# Designing a minibinder against a phosphotyrosine phosphatase domain

The target is a phosphotyrosine protein phosphatase I domain-containing protein from Alteromonadales.

Target sequence: MNILFLCTANIQRSKTAEELFRAANKKHQYKSAGLSSKYVQKANSTLCNEEMLKWADRIYVFEQQHIDRIKEHTGDVYLPKITNLNIPDNYQYFQRELVLLLFEGTSLFH

Starting binder: QIVSPEDLRRLRREFRRKPSPNVLATLEQLVEAIAEAKSAEQAIMILKFIKERYGSDLEDLQEVLEELEQ

Backbone model:
Amino acid sequence: MNILFLCTANIQRSKTAEELFRAANKKHQYKSAGLSSKYVQKANSTLCNEEMLKWADRIYVFEQQHIDRIKEHTGDVYLPKITNLNIPDNYQYFQRELVLLLFEGTSLFH
Amino acid sequence: QIVSPEDLRRLRREFRRKPSPNVLATLEQLVEAIAEAKSAEQAIMILKFIKERYGSDLEDLQEVLEELEQ
Repeated sequence: MNILFLCTANIQRSKTAEELFRAANKKHQYKSAGLSSKYVQKANSTLCNEEMLKWADRIYVFEQQHIDRIKEHTGDVYLPKITNLNIPDNYQYFQRELVLLLFEGTSLFH
Repeated sequence: QIVSPEDLRRLRREFRRKPSPNVLATLEQLVEAIAEAKSAEQAIMILKFIKERYGSDLEDLQEVLEELEQ
């Protein structure tokens, strides 16, 4: 499957998820991106575009505001692909708690 | 615990040999995640990540991984 992780800036939550699962489960293709052009530019990370949304079979986001942003730009088309992991913006890159929450919220370890 | 306290100590000792403070800080977080893993599968995934990212000459990691995969 094609798996896309989206958060605001693509530094901590979505970046950790992509790198962790890309190494740990080779059965899928993984990408990550940010939803805020301001924070993505500041971080020099990857901005989400509609081609990524089309490419994905499954989209993971971390907060309701991420869903709202996608809906604002592309309407309801991609909402059926979205799962919200409900992981707040409180964790650093590869922090222990973030890693464990990613395992708990996904079924990507097969 | 999925990984025994003895094996956690082996991993911590092996990882302290890494020269970079940033790498060590990340590895310390990952070892704690292994200690709190709820299944062998979670521990195996973290160990495979460490092996791929930080690679060669991790003999203790490889032994722990092989024990879990049996």

All structures and binding outcomes here are computed predictions, with no affinity measurements behind them.

## 1. Q42I, M45V and R53E

On binder helix 3, Q42 touches target F103, M45 rests against target F21, A24, F103 and F109, and R53 forms a salt bridge with target E19 and a hydrogen bond with Y93. What happens with Q42I, M45V and R53E together?

Predicted binding is about unchanged, so the starting design remains the current lead. I42 adds target F109, V45 keeps only A24 and F103, and E53 loses both polar links. Gains may offset losses, but the three effects cannot be separated.

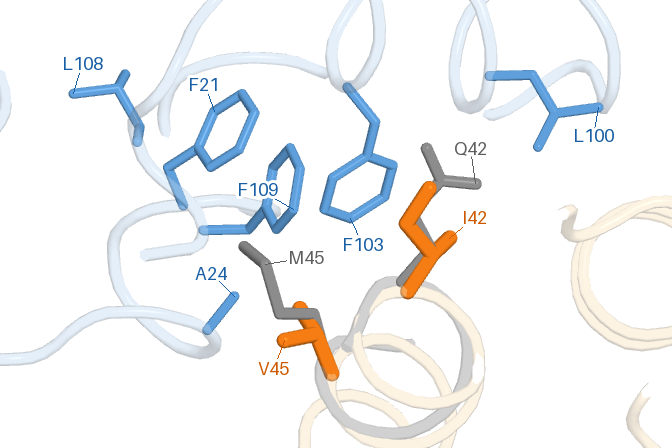
M45V and Q42I near target F21, A24, F103 and F109, with old side chains gray, new ones orange and target residues blue. In every panel, a dashed line is a polar contact in that particular model; only those that persist from model to model count as bonds in the text.

## 2. R53K

Binder R53 links to target E19 and Y93. Does R53K, which keeps the positive charge, make any difference?

It is predicted to improve binding, and this mutant becomes the current lead. K53 keeps both links, while binder A33 loses contact with target L100. The contacts do not explain the gain, though lysine's compact charged tip may fit this site more comfortably.

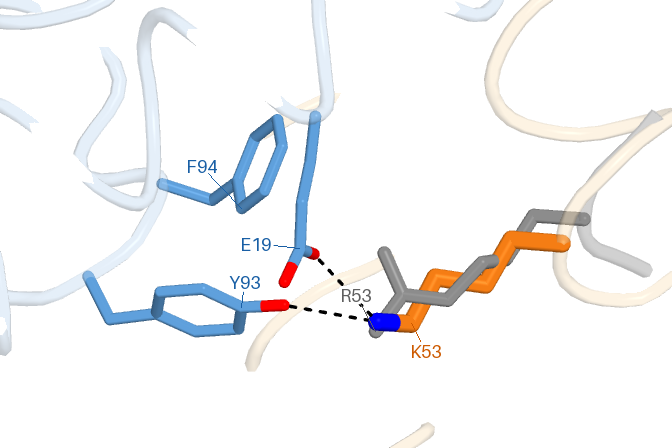
R53K beside target E19, Y93 and F94.

## 3. A33Y

In the current lead, A33 on helix 2 sits against target R96 and V99. What does the aromatic ring of A33Y do here?

The mutation is predicted to impair binding severely, and the binder can no longer be placed reliably on the target. Helix 2 probably lies too close to the target to accept a ring without rearranging.

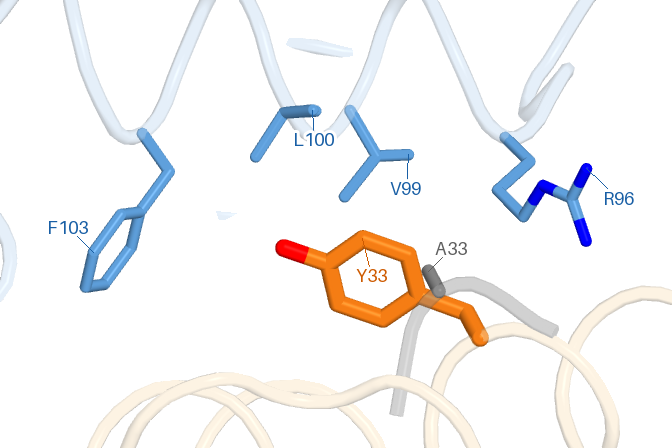
A33Y with target R96, V99, L100 and F103.

## 4. Q29M, I46L and E52F

Binder Q29, on helix 2, touches target Q95 and hydrogen-bonds to the backbone of R96. On helix 3, I46 meets target V99 and F103, while E52 touches target A23 and pairs with K26. How do Q29M, I46L and E52F fare together?

They are predicted to impair binding greatly, leaving no dependable model of the complex. Methionine cannot reproduce glutamine's hydrogen bonding, which is one plausible cause, but either of the other mutations could contribute.

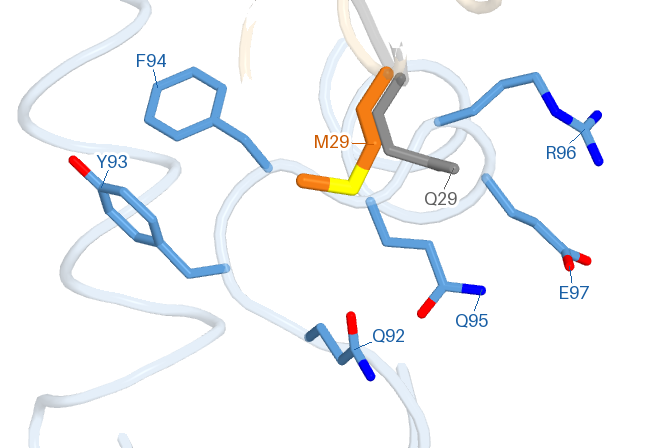
Q29M beside target Q95, R96 and their neighbors.

## 5. K53N

Binder K53 reaches target E19 and Y93. Can the neutral amide of K53N do the same job?

This mutation is predicted to impair binding. N53 loses both links and only grazes target A23, and binder A33 parts from target V99. Asparagine is polar, but it lacks the charge and is probably too short to span the gap.

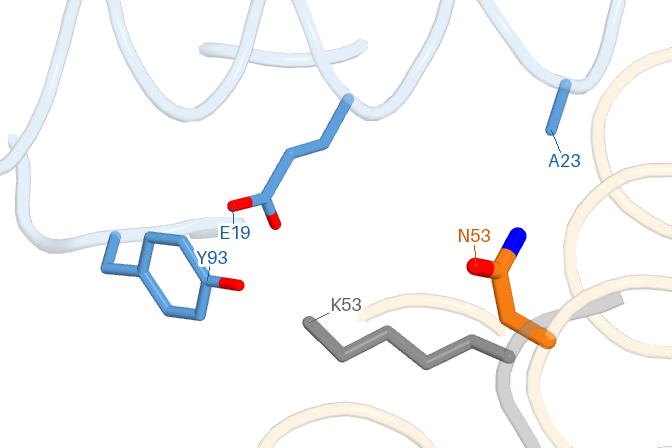
K53N with target E19, A23 and Y93.

## 6. M45L, I46V and F49V

Along binder helix 3, M45 contacts target F21, A24, F103 and F109, I46 contacts target V99 and F103, and F49 lies against target E19, L20, A23 and F94. What follows from M45L, I46V and F49V, which keep all three positions hydrophobic?

The combination is predicted to impair binding sharply. L45 and V46 hold only target F103, and V49 touches L20, A23 and A24 but no longer E19 or F94. Several surrounding contacts also shift. The shorter side chains seem unable to fill the same space, though none can be blamed alone.

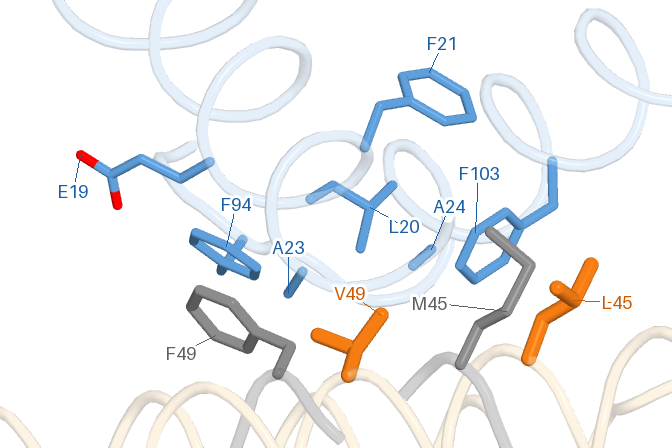
F49V and M45L facing target L20, F21, A23, A24, F94 and F103.

## 7. F49I

Now take binder F49 by itself, with its ring against target E19, L20, A23 and F94. How does F49I compare?

Even this single mutation is predicted to impair binding greatly. I49 keeps target L20 and A23 and adds A24 and F103, but gives up E19 and F94; binder M45 also loses target F21. The flat ring likely bridges the target's helix and its F94 loop in a way that a short, branched side chain cannot.

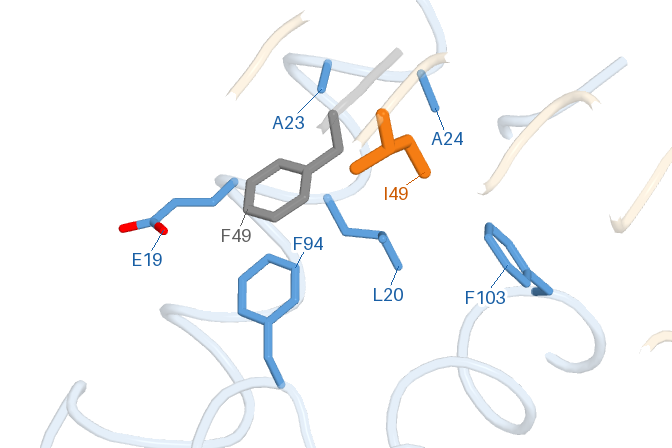
F49I among target E19, L20, A23, A24, F94 and F103.

## 8. K53Y

Binder K53 pairs with target E19 and hydrogen-bonds to Y93. Tyrosine is also long and can donate a hydrogen bond, so what should we expect from K53Y?

It is predicted to impair binding severely, and no trustworthy bound arrangement emerges. A rigid, uncharged ring may be hard to accommodate where the flexible lysine fits.

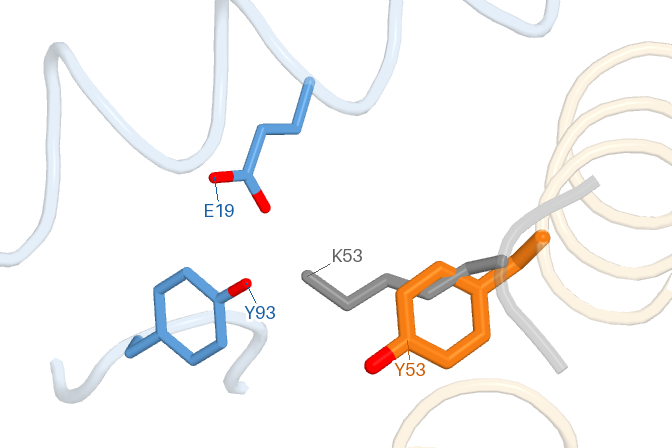
K53Y next to target E19 and Y93.

## 9. A33L

Binder A33 offers only a methyl group to target R96 and V99. What if A33L supplies more hydrophobic surface?

Leucine is predicted to impair binding heavily, and the binder's position becomes uncertain. As with tyrosine, crowding is the likely problem, at least with the rest of the binder unchanged.

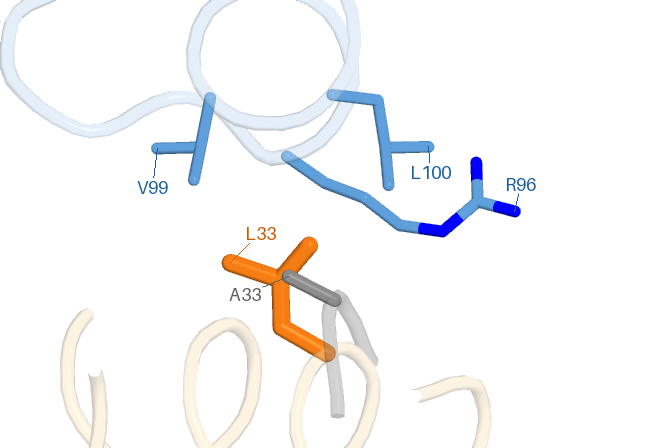
A33L near target R96, V99 and L100.

## 10. K53L

Binder K53 extends a hydrocarbon stem and a charged tip toward target E19 and Y93. What comes of K53L, which is hydrocarbon throughout?

The mutation is predicted to impair binding drastically, with no convincing placement on the target. Leucine can make neither polar link, and it may also shield target E19 from water while offering nothing in return.

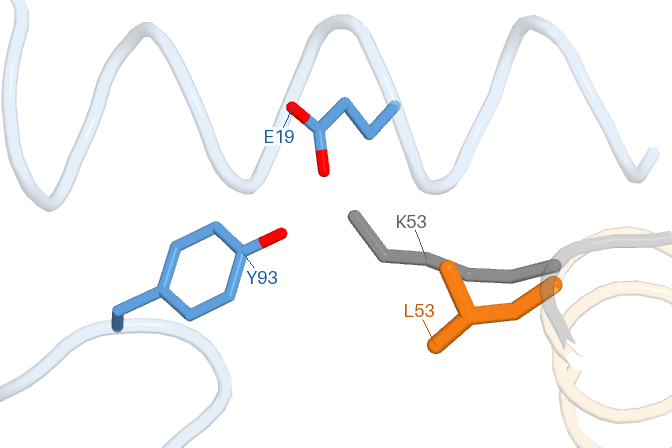
K53L alongside target E19 and Y93.

## 11. A33L, E41Q and M45Y

Binder A33 touches target R96 and V99. On helix 3, E41 touches target F109, and M45 meets target F21, A24, F103 and F109. How does A33L behave when joined by E41Q and M45Y?

Together they are predicted to impair binding, though less than A33L alone. L33 adds target L100, Q41 moves to H110, and Y45 exchanges F109 for L20. Binder K48 and E52 gain contacts with target A23 and R22, respectively, but binder Q29 loses target Q95 and its backbone hydrogen bond, and binder E32 leaves target R96. Leucine can apparently fit in this setting, perhaps by prying away the preceding turn of helix 2.

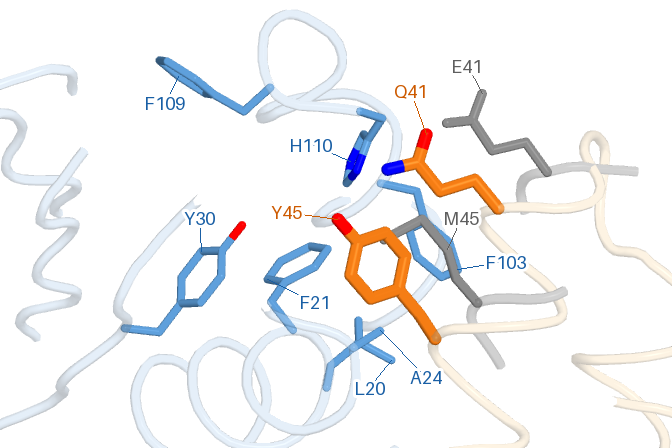
M45Y and E41Q with target L20, F21, A24, F103, F109 and H110.

## 12. L30V

Binder L30, on helix 2, leans on target F94. Does the shorter side chain of L30V matter?

The swap is predicted to impair binding. V30 still meets target F94, but binder F49 loses target L20 and A23. Valine branches close to the backbone and suits helices less well, so its shape may disturb the packing nearby.

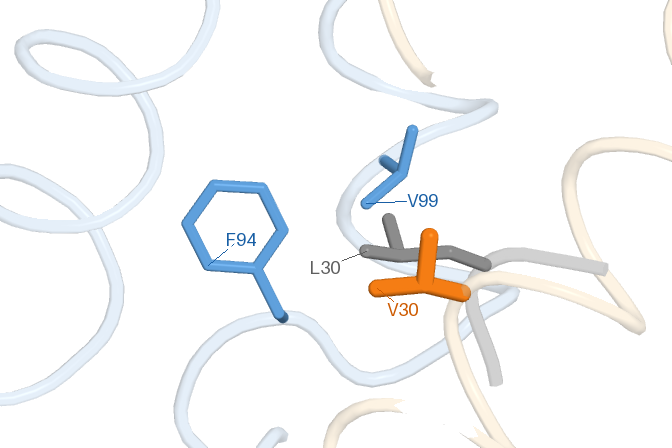
L30V beside target F94 and V99.

## 13. E52A

Binder E52 touches target A23 and forms a salt bridge with target K26. What happens when E52A trims it to a methyl group?

The mutant is predicted to bind about as well as the current lead, which stays in place. A52 loses the bridge and merely brushes target A23. That charge pair probably contributes little, as is common when water competes for both partners.

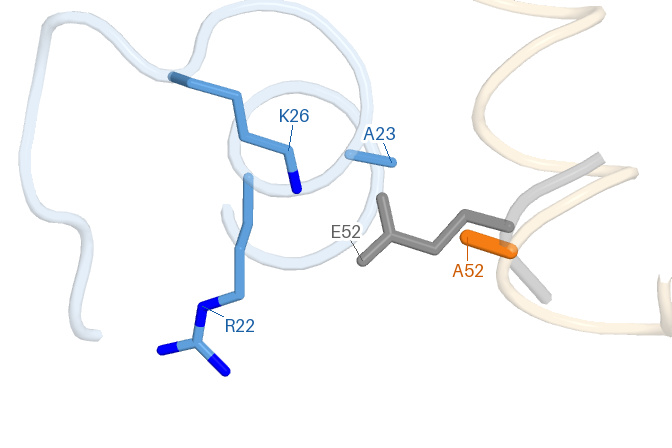
E52A near target R22, A23 and K26.

## 14. Q29L

Binder Q29 lies against target Q95 and hydrogen-bonds to the R96 backbone. How does Q29L, similar in size but nonpolar, perform?

It is predicted to impair binding severely, leaving the bound arrangement unresolved. This single mutation suggests that the amide helps anchor helix 2. Leucine could cover the target's polar backbone without satisfying it.

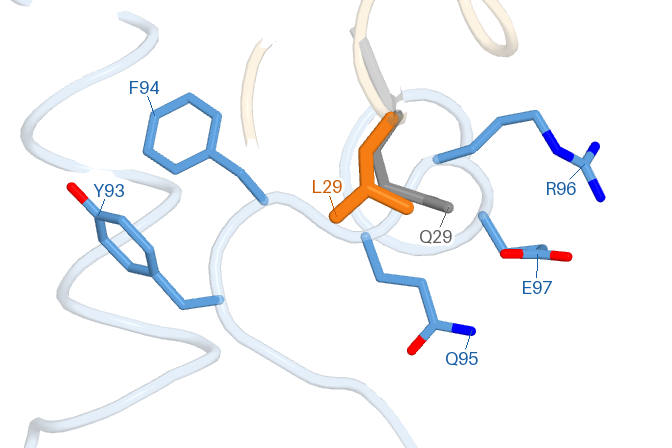
Q29L along target Y93, F94, Q95, R96 and E97.

## 15. T26I

Binder T26, on helix 2, makes only glancing contact with target F94. What does T26I bring?

Isoleucine is predicted to improve binding, and it joins K53 in the current lead. I26 rests against target Y93, and farther away binder K38 regains a salt bridge with target E104. Replacing the hydroxyl with hydrocarbon likely gives this aromatic loop a better surface to lie against.

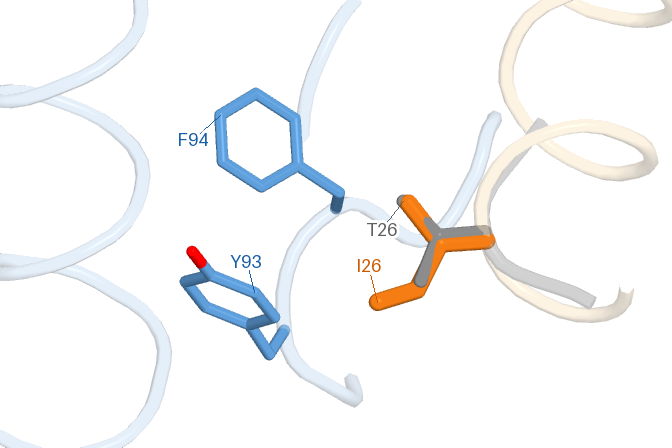
T26I facing target Y93 and F94.

## 16. I46V

Binder I46 contacts target V99 and F103. What is the effect of removing one carbon with I46V alone?

Little changes in predicted binding, and the current lead keeps I46. V46 retains target F103 but loses V99, while binder M45 gains target L20 and binder A33 loses target R96. This tolerance suggests that I46V was not the main problem in the sixth mutant.

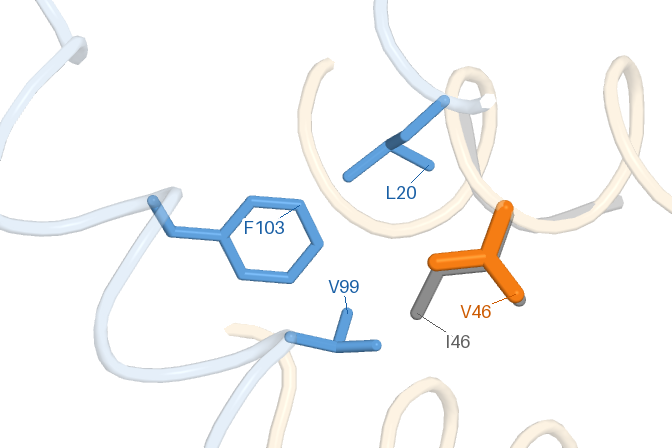
I46V with target L20, V99 and F103.

## 17. V23N

Binder V23, on helix 2, has no lasting contact with the target. Will V23N register at all?

It is predicted to impair binding. N23 makes no lasting contact either, so the interface offers no explanation. Asparagine may weaken the helix or the binder's internal packing.

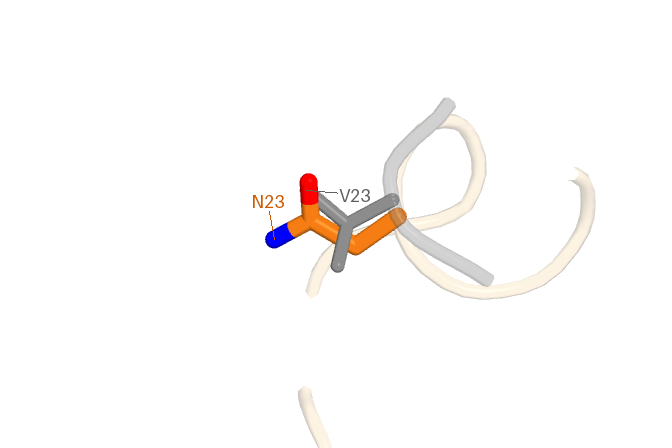
V23N on the binder, with no target residue near enough to show.

## 18. A25K, I26V and L30A

On binder helix 2, A25 has no persistent target partner, I26 touches target Y93, and L30 touches target F94. What do A25K, I26V and L30A do together?

The trio is predicted to improve binding, and all three mutations enter the current lead. K25 still has no regular partner, V26 meets both target Y93 and F94, and A30 keeps F94. Binder I46 gains target F94, and binder K48 picks up target A23 as F49 releases it. Smaller side chains may let the loop settle closer, and alanine at position 30 avoids valine's branching. No single mutation can take the credit.

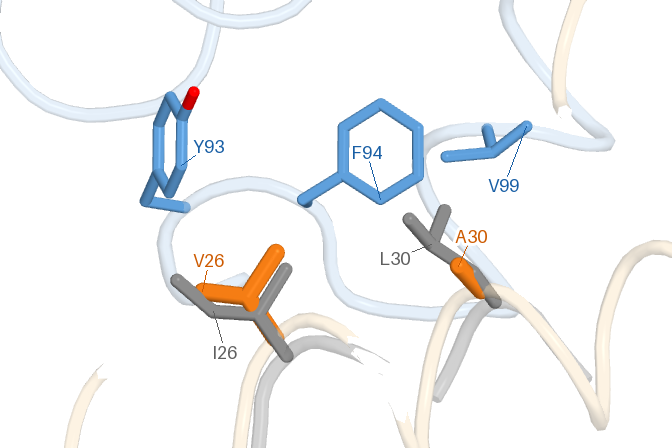
I26V and L30A beside target Y93, F94 and V99.

## 19. A33D, Q42D and F49M

Binder A33 meets target R96 and V99, Q42 touches target F103, and F49 rests on target E19, L20 and F94. What results from A33D, Q42D and F49M?

They are predicted to impair binding greatly, and the mutant has no reliable placement. Aspartate might in principle pair with target R96, but charges beside V99 and F103 are likely costly, as is losing the F49 ring. Their separate effects remain unknown.

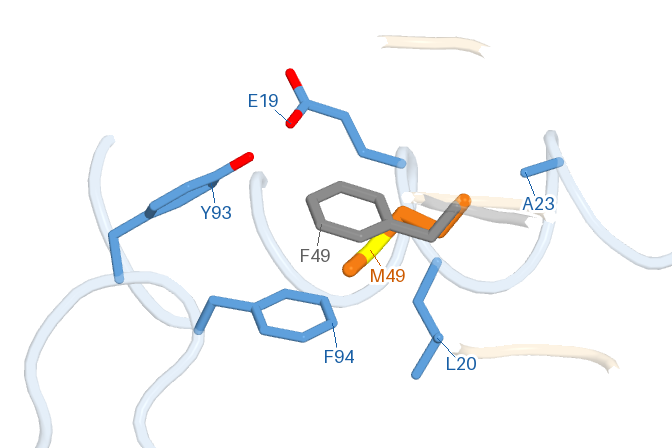
F49M, overlaid on the earlier design's pose, near target E19, L20, A23, Y93 and F94.

## What does this target want from a binder?

The best design is the eighteenth mutant, carrying A25K, T26V, L30A and R53K relative to the start. Together these mutations are predicted to improve binding greatly, and the modelled interface is a confident one.

Final binder: QIVSPEDLRRLRREFRRKPSPNVLKVLEQAVEAIAEAKSAEQAIMILKFIKEKYGSDLEDLQEVLEELEQ

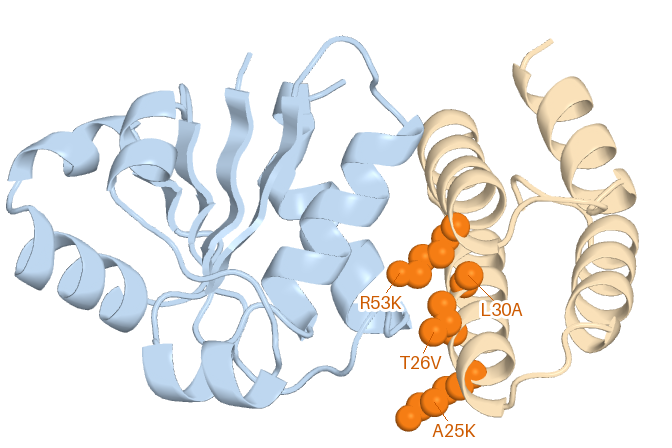
The final complex, with the target pale blue, the binder pale orange and side chains that differ from the start as orange spheres.

On binder helix 3, the predictions favor a hydrophobic center, with phenylalanine at 49 spanning target L20 and F94, and M45 and I46 covering the surface around target F103. Valine is tolerated at 46, whereas isoleucine at 49 is strongly disfavored. At 53, lysine facing target E19 and Y93 does best, and the neutral replacements all do worse, although one triple mutant loses arginine's links there at no net cost. The salt bridge from binder E52 appears dispensable.

On binder helix 2, the predictions favor glutamine at 29 for the target's R96 backbone, a small alanine at 33, and an aliphatic side chain at 26 against target Y93. Alanine at 30 is favored in company with K25 and V26. The changes to avoid are added bulk at 33, a nonpolar residue at 29, valine at 30, and asparagine at 23, even though that position lies outside the modelled interface.